Scientist: The target is a cytoplasmic protein from Pseudomonadota: MTALATDSNRVYELGDINQVPVKGSSIIYQGAAVGGHSSGYARPIQNGDKFLGFADEKIDNSGGGDGIKTVRVRKRGAILLDISGVVVGDINKSVYATDDNTFTLSDTNAVYIGQISRIDSSGVALVEFDVAALPPVLEE

The starting nanobody, numbered sequentially rather than by an antibody scheme, is: QVQLQESGGGLVQAGGSLRLSCAASGNTSNIASMGWYRQAPGKEREFVAGIYLTIPSYADSVKGRFTISRDNAKNTVYLQMNSLKPEDTAVYYCAAHKYYEPDDYWGQGTQVTVSS

A model of the two together, with the target as the first chain:
């Protein structure tokens, strides 16, 4: 591939929704944090995965092979998450997932997903996320 | 709004081969995956083989014996079944999965019978 010498027709999307192939023997529930296995297929997030967004639907691929189903994910937005013990001083801190429904401020055995935008109520934070953004380099 | 038509089933001796076809018609845009499932009498439907874009996957029980392929120009998926065993006897169903749709489309099935 070389630099363009003529116009290129590009096809654009809004960029907040993605549709990704689902790993075999997996169930992804609506609202799950979705991770990319090293093979490239989506699954309920686990340590070592790349964060792909939050599932916008349930997909049951428990009886299928890799990629036989796909799942719609929200890859950018703001989501209310349960984070135990979260306080106002935690605004702008990084949030990590240890599984598809467990969120923490610790990066230990966890995958970065986004940052706290506000505290909504006791133990509930609004978390801004964008799968294309790198984790911020902030003091702990 | 996707119709799937299976063909190629029949009776075959153990050790023989069959090739199943599944043609998709109707609104075939955005079909991400096509595949085959099977159901023997008294058993649950089970995955056999699937193809995501051009990348195949197989159930362990058929690896090395079955090959799935896809002709995108004809919106058709094929299942080449070699070294057939009596345990492969079942109704074989074609399925198609579209992007942004959680429910798959299904054919009516084609009978495969492997005699010993």
């Amino acid at each position: 591939m070389t630099a363009l010498a003529t116009d290129s027709n590009r096809v654009y999307e809004l960029g907040d929704i993605n549709q990704v192939p689902v790993k075999g023997s997996s169930i992804i529930y609506q609202g799950a944090a979705v991770g990319g296995h090293s093979s490239g297929y989506a699954r309920p997030i686990q340590n070592g995965d790349k964060f792909l967004g939050f599932a916008d639907e349930k997909i049951d691929n428990s009886g299928g092979g890799d990629g036989i189903k796909t799942v719609r994910v929200r890859k950018r937005g703001a989501i209310l998450l349960d984070i135990s013990g979260v306080v106002v001083g935690d605004i702008n801190k990084s949030v990590y997932a240890t599984d598809d429904n467990t969120f923490t401020l610790s990066d230990t055995n966890a995958v970065y997903i986004g940052q706290i935008s506000r505290i909504d109520s006791s133990g509930v934070a609004l978390v801004e996320f964008d799968v294309a953004a790198l984790p911020p380099v902030l003091e702990e | 709004q996707v119709q799937l038509q299976e063909s190629g089933g029949g009776l075959v001796q153990a050790g023989g081969s069959l090739r199943l076809s599944c043609a998709a018609s109707g609104n075939t845009s955005n079909i991400a995956s096509m595949g085959w499932y099977r159901q023997a009498p008294g058993k649950e439907r089970e995955f056999v083989a699937g193809i995501y874009l051009t990348i195949p996957s197989y159930a362990d029980s058929v690896k090395g014996r079955f090959t799935i392929s896809r002709d995108n120009a004809k919106n058709t998926v094929y299942l080449q079944m070699n070294s057939l065993k009596p345990e492969d006897t079942a109704v074989y169903y074609c399925a198609a999965h579209k992007y942004y749709e959680p429910d798959d489309y299904w054919g009516q099935g084609t009978q495969v019978t492997v005699s010993s």

Colleague: All structures and outcomes here are computed predictions, untested by experiment.

Scientist: The binder's Ser33, in CDR1, hydrogen-bonds to the backbone of target Gly67 and rests against Ile68. Does Ser33→Gln disrupt association with the target?

Colleague: Yes, predicted association is severely disrupted, and no reliable bound arrangement emerges. Glutamine can also form hydrogen bonds, but it is probably too long for a spot so close to the target's backbone.

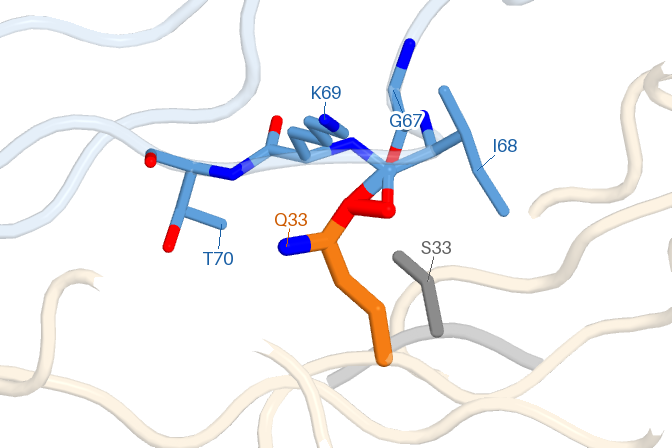
Ser33→Gln, with the old side chain gray, the new one orange, and target Gly67, Ile68, Lys69 and Thr70 blue. The close-ups each come from a single predicted structure, whose polar contacts are dashed; the text counts only contacts that most of the models share.

Scientist: In CDR3, His97 lies against target Lys69 and Thr70, hydrogen-bonding to Thr70's backbone and side chain, while the binder's Pro102 grazes target Glu57, Lys58, Ile59 and Lys69. Does His97→Asn with Pro102→Tyr improve binding?

Colleague: No, it is a large predicted regression, leaving the binder's placement uncertain. Asparagine may fall short of Thr70, or tyrosine may crowd the target; this step cannot separate the two.

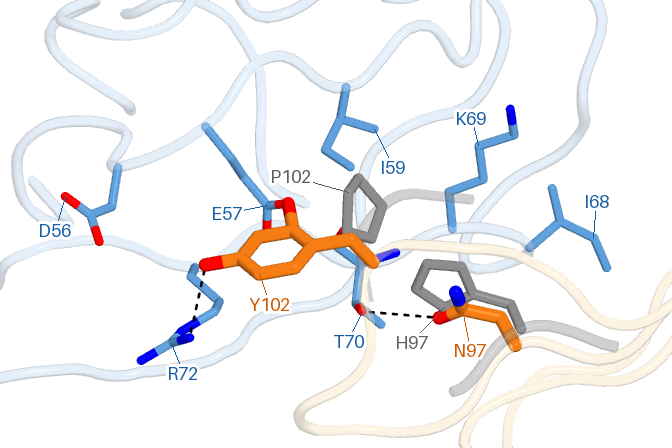
His97→Asn and Pro102→Tyr, with target residues including Glu57, Ile59, Lys69 and Thr70.

Scientist: Is His97→Gln alone, replacing that same partner of target Thr70, an upgrade or a downgrade?

Colleague: A steep downgrade in the prediction, with no trustworthy complex. A flexible amide apparently cannot replace the histidine ring, which offers both a flat packing surface and hydrogen-bonding atoms in a fixed geometry.

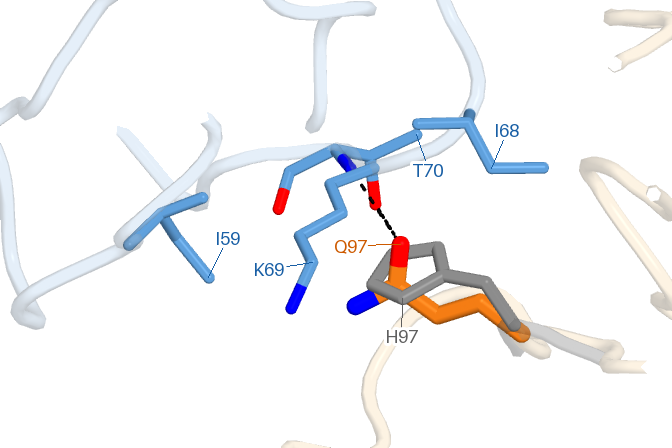
His97→Gln, with target Ile59, Ile68, Lys69 and Thr70.

Scientist: I wonder how Ser33→Leu with Ile51→Val affects recognition. The serine bonds to target Gly67, and the isoleucine, in CDR2, only brushes target Ile68.

Colleague: Predicted recognition suffers badly, and the binder finds no convincing position. Leucine adds bulk and cannot make serine's hydrogen bond, which would fit a need for a small polar residue, though this pair alone cannot assign the blame.

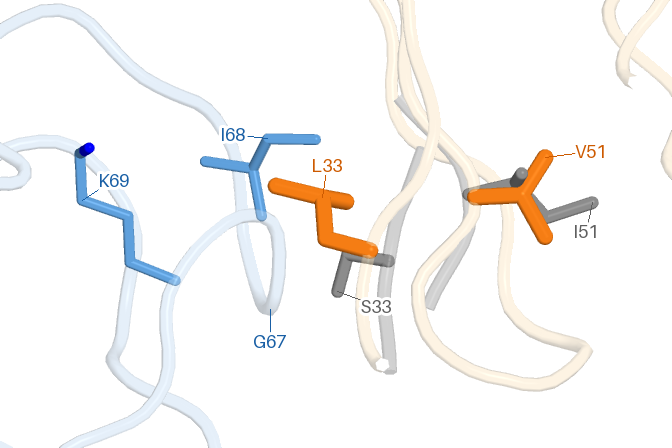
Ser33→Leu and Ile51→Val laid onto the earlier design's pose, with target Gly67, Ile68 and Lys69.

Scientist: Tyr52, in CDR2, sits against target Pro21 and Gly67. What is your best estimate: does Tyr52→Phe strengthen, weaken or preserve binding?

Colleague: It preserves binding, by this prediction. Phenylalanine keeps both contacts, suggesting that the ring does the work and the hydroxyl is dispensable. With no clear gain, the working design keeps tyrosine.

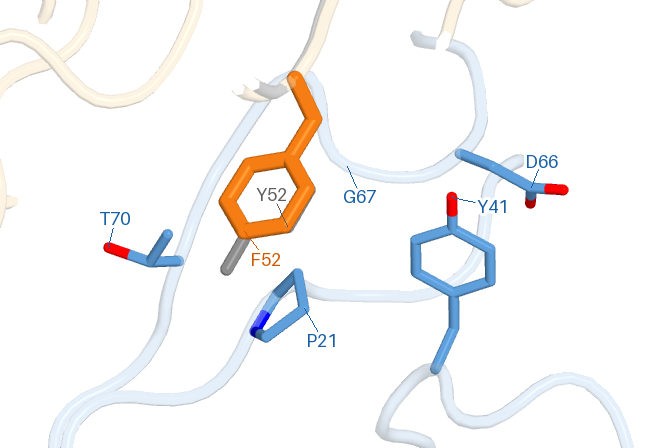
Tyr52→Phe, with target Pro21, Tyr41, Asp66, Gly67 and Thr70.

Scientist: Does Tyr52→Thr, at that same contact with target Pro21 and Gly67, disrupt association?

Colleague: Yes, modelled association is heavily disrupted, with no dependable docking. Unlike phenylalanine, the short, branched threonine probably cannot cover the proline ring and the exposed glycine backbone, both good partners for an aromatic face.

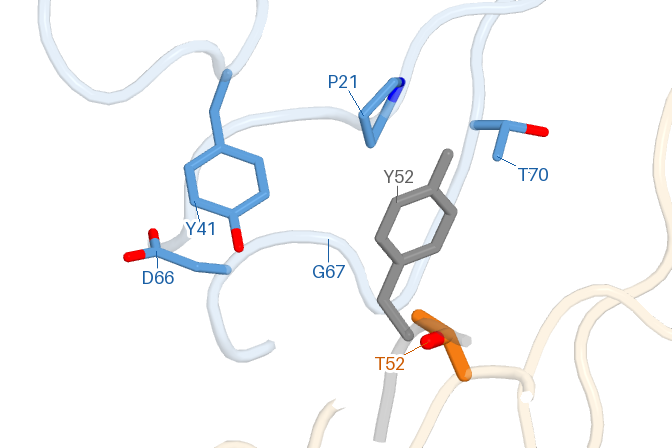
Tyr52→Thr, with target Pro21, Tyr41, Asp66, Gly67 and Thr70.

Scientist: Gly50, also in CDR2, makes only glancing contact with target Ile68. Does Gly50→Asn represent an improvement?

Colleague: No, a major regression in computed binding. The complex is too uncertain to read contacts from, but there may simply be no room for asparagine between the binder's surface and the target loop.

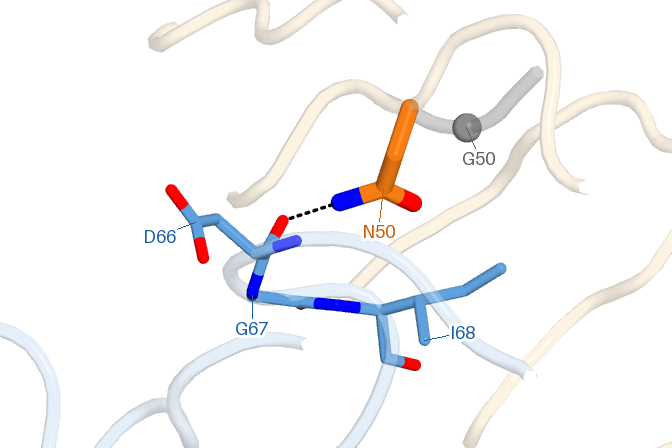
Gly50→Asn, with target Asp66, Gly67 and Ile68.

Scientist: Ser57, in CDR2, touches target Gly65 and hydrogen-bonds to the backbone of Asp66. Tyr99, in CDR3, leans on target Gln19 and Thr70. Is Ser57→Arg with Tyr99→Phe an upgrade or a downgrade?

Colleague: A large predicted downgrade, without a credible binding mode. I suspect arginine, since it puts a long charged chain where a small hydroxyl meets backbone, whereas phenylalanine keeps its ring. Neither substitution is isolated, however.

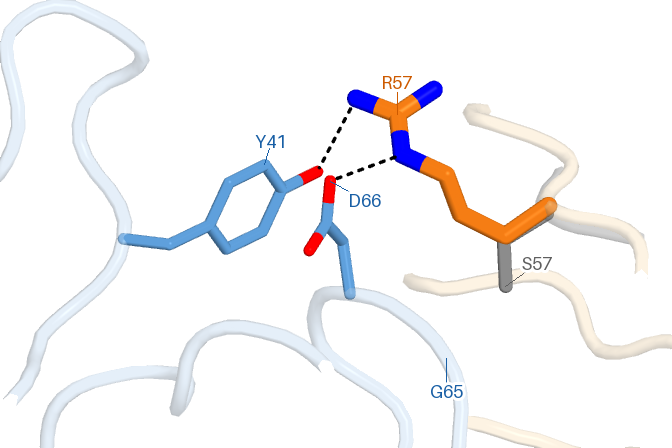
Ser57→Arg, with target Tyr41, Gly65 and Asp66.

Scientist: Asp104, in CDR3, forms a salt bridge with target Lys69. Can you help me understand what Asp104→Pro does to recognition?

Colleague: Recognition is predicted to suffer greatly, and the binder's orientation becomes unclear. Proline removes the negative charge facing the lysine and also constrains the loop's backbone. Either could explain the loss.

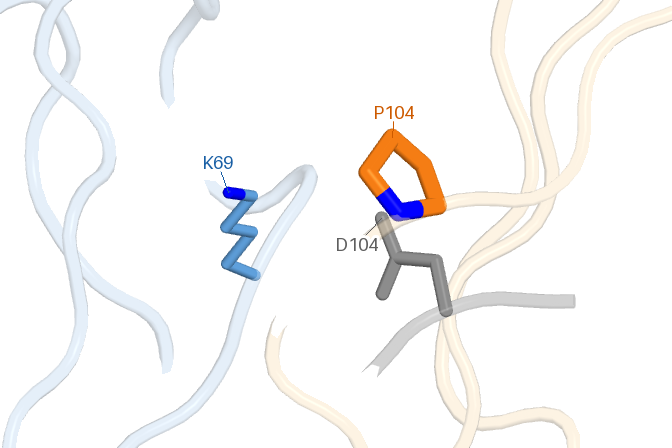
Asp104→Pro, with target Lys69.

Scientist: Would you estimate that Ile51→Val alone, at the binder's faint contact with target Ile68, strengthens, weakens or preserves binding?

Colleague: It preserves predicted binding, and valine skims Ile68 much as isoleucine does. That points to Ser33→Leu as the damaging half of the earlier pair. The working design is still the starting sequence.

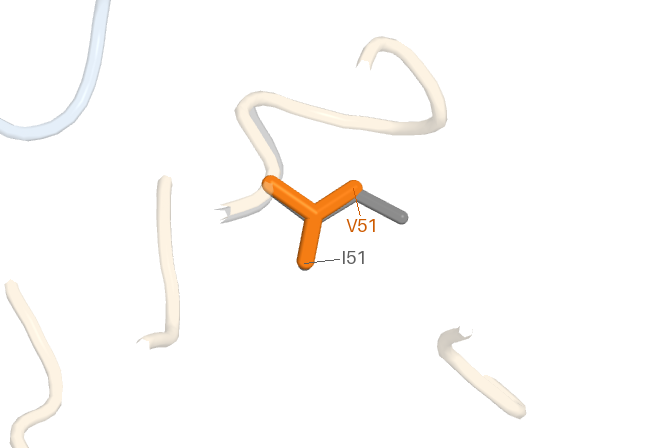
Ile51→Val, with no target residue close enough to be drawn.

Scientist: Back to the binder's Ser57, which touches target Gly65 and bonds to Asp66. Does Ser57→Leu disrupt association?

Colleague: Yes, computed association falls sharply, and no well-defined complex remains. Leucine's side chain has no hydrogen bond to offer the backbone. Together with the arginine variant, this suggests that the position needs something small and polar.

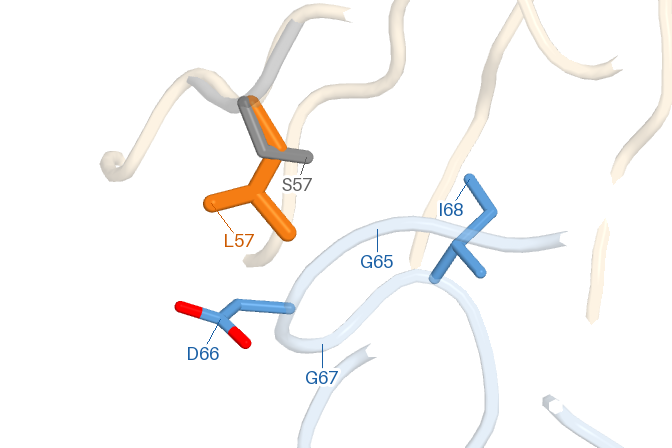
Ser57→Leu laid onto the earlier design's pose, with target Gly65, Asp66, Gly67 and Ile68.

Scientist: The binder's Pro102 just reaches target Glu57, Lys58, Ile59 and Lys69. Does Pro102→Ser represent an improvement in binding?

Colleague: Yes, a predicted improvement, and it enters the working design. Serine still grazes target Glu57, Lys58 and Ile59. Elsewhere, binder Tyr52 gains contact with target Thr70, while binder Ser57 loses contact with target Gly65. These shifts do not clearly explain the gain; perhaps a small, less rigid residue lets CDR3 settle better.

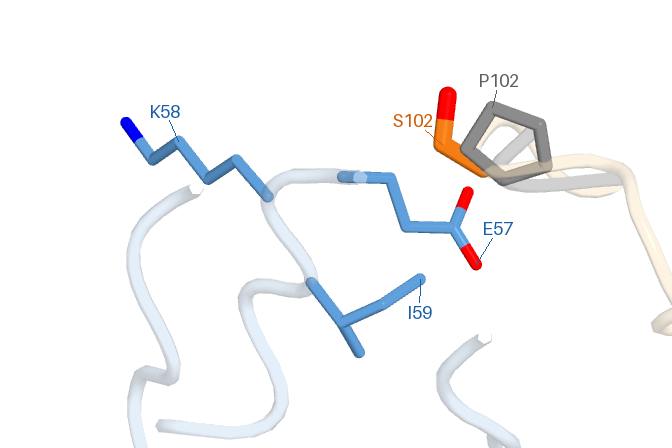
Pro102→Ser, with target Glu57, Lys58 and Ile59.

Scientist: On that working design, is Tyr99→Asp an upgrade or a downgrade? The tyrosine rests on target Gln19 and Thr70.

Colleague: An upgrade, as modelled, and it is carried forward. Aspartate stays against Gln19 and hydrogen-bonds to Thr70, while binder Ser102 gains a hydrogen bond to target Glu57. A carboxylate suits a threonine hydroxyl, but the benefit could equally come from a smaller side chain letting this version of the loop adjust.

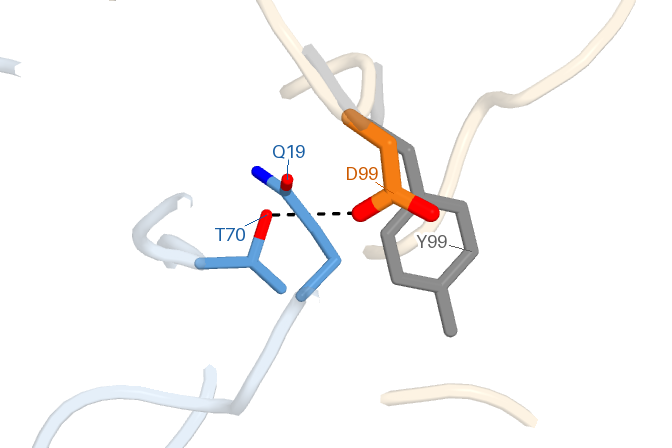
Tyr99→Asp, with target Gln19 and Thr70.

Scientist: Glu101, in CDR3, lightly touches target Glu57 and Ile59. I wonder what Glu101→Phe does to recognition.

Colleague: Predicted recognition looks essentially the same, so glutamate stays. Phenylalanine only brushes target Glu57 and Arg72, and the backbone of binder Tyr100 gains a hydrogen bond to that arginine. Position 101 seems too peripheral for its chemistry to matter much.

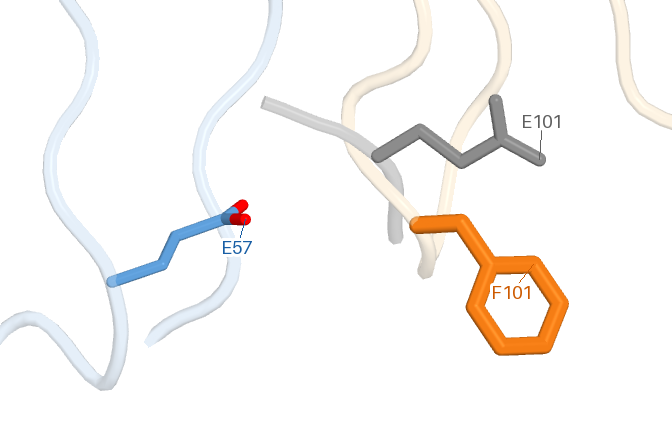
Glu101→Phe, with target Glu57.

Scientist: The binder's Asp99 touches target Gln19 and bonds to Thr70. By your best estimate, does Asp99→Gly strengthen, weaken or preserve binding?

Colleague: It is expected to preserve it. Glycine hardly reaches either residue. Binder Tyr100 gains a backbone hydrogen bond to target Arg72, and binder Ser102 loses one to the backbone of target Lys58. Aspartate's bond to Thr70 therefore looks dispensable, although the working design retains Asp99.

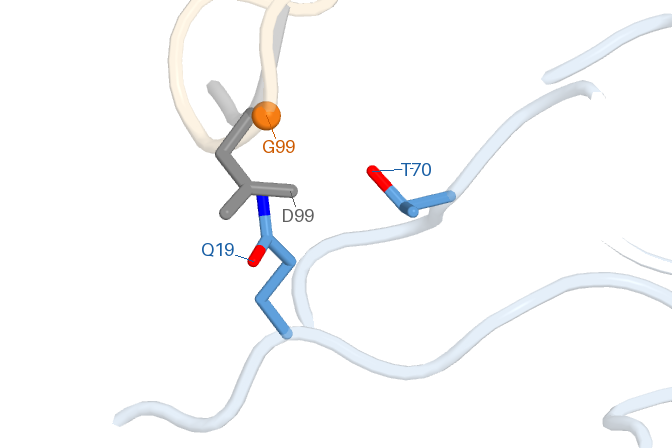
Asp99→Gly, with target Gln19 and Thr70.

Scientist: Ile55, in CDR2, skims target Tyr41, and Tyr100, in CDR3, lies against target Gln19 and Arg72. Does Ile55→Tyr with Tyr100→Ser disrupt association?

Colleague: No, predicted association is promoted, and both join the working design. Tyr55 still only skims Tyr41, whereas Ser100 hydrogen-bonds to Gln19 and Arg72. Binder Ser102 loses its bonds to target Glu57 and the Lys58 backbone. A compact hydroxyl plausibly suits the polar ends of glutamine and arginine, but neither substitution can take the credit alone.

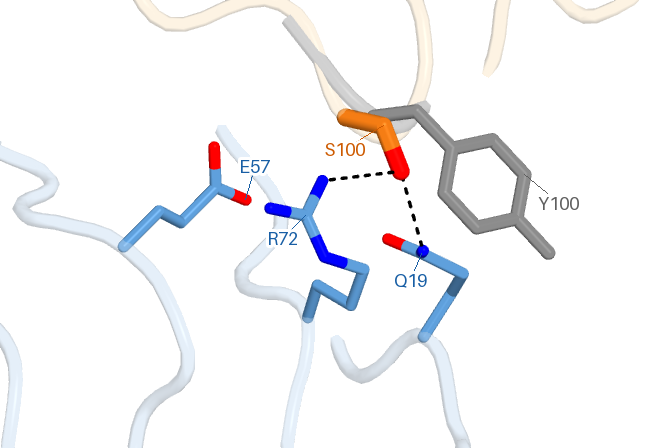
Tyr100→Ser, with target Gln19, Glu57 and Arg72.

Scientist: Binder Asp99 still touches target Gln19 and bonds to Thr70. Does the reversal, Asp99→Tyr, now represent an improvement?

Colleague: No, computed binding is neither better nor worse, so aspartate remains. Tyrosine rests on both residues without the hydrogen bond. Aspartate's earlier advantage seems to depend on its surroundings, perhaps on having a bulky tyrosine next door at position 100.

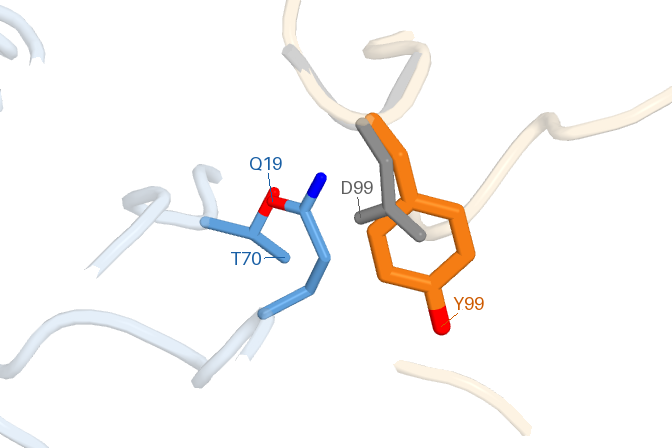
Asp99→Tyr, with target Gln19 and Thr70.

Scientist: Which design is best overall?

Colleague: The one carrying Ile55→Tyr, Tyr99→Asp, Tyr100→Ser and Pro102→Ser. It is predicted to bind far better than the start, with a confidently modelled interface: QVQLQESGGGLVQAGGSLRLSCAASGNTSNIASMGWYRQAPGKEREFVAGIYLTYPSYADSVKGRFTISRDNAKNTVYLQMNSLKPEDTAVYYCAAHKDSESDDYWGQGTQVTVSS

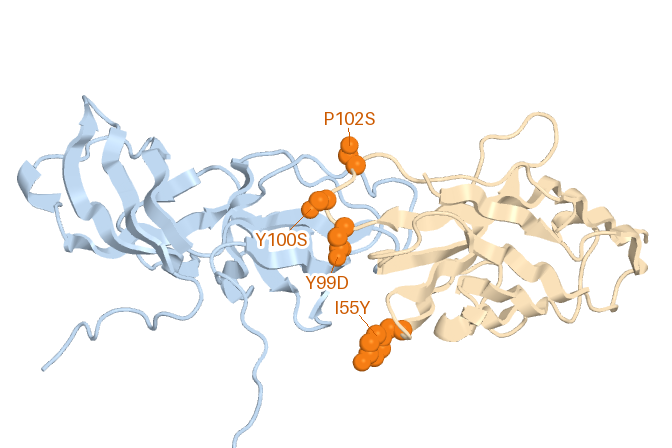
The final complex, with the target pale blue, the binder pale orange and the side chains that differ from the start as orange spheres.

Scientist: What does this target want from a binder?

Colleague: The predictions favor a close fit around the target's glycine-rich loop and the following strand, from Gly64 to Thr70. On the binder, that means small hydrogen-bonding serines at 33 and 57 to meet the exposed backbone, and an aromatic ring at 52 over target Pro21 and Gly67. It also means His97 bonding to target Thr70 and Asp104 pairing with target Lys69. Framework Phe47 lies against the loop too, though no step tests it.

Around that core, they favor small polar residues in CDR3: Ser102, and Ser100 facing target Gln19 and Arg72, the latter assessed only alongside binder Tyr55. Binder position 99 accepts varied side chains depending on context, while 51 tolerates valine and 101 phenylalanine.

They disfavor added bulk at 33, 50 or 57, losing the ring at 52, an amide in place of His97, and proline in place of the salt-bridging Asp104.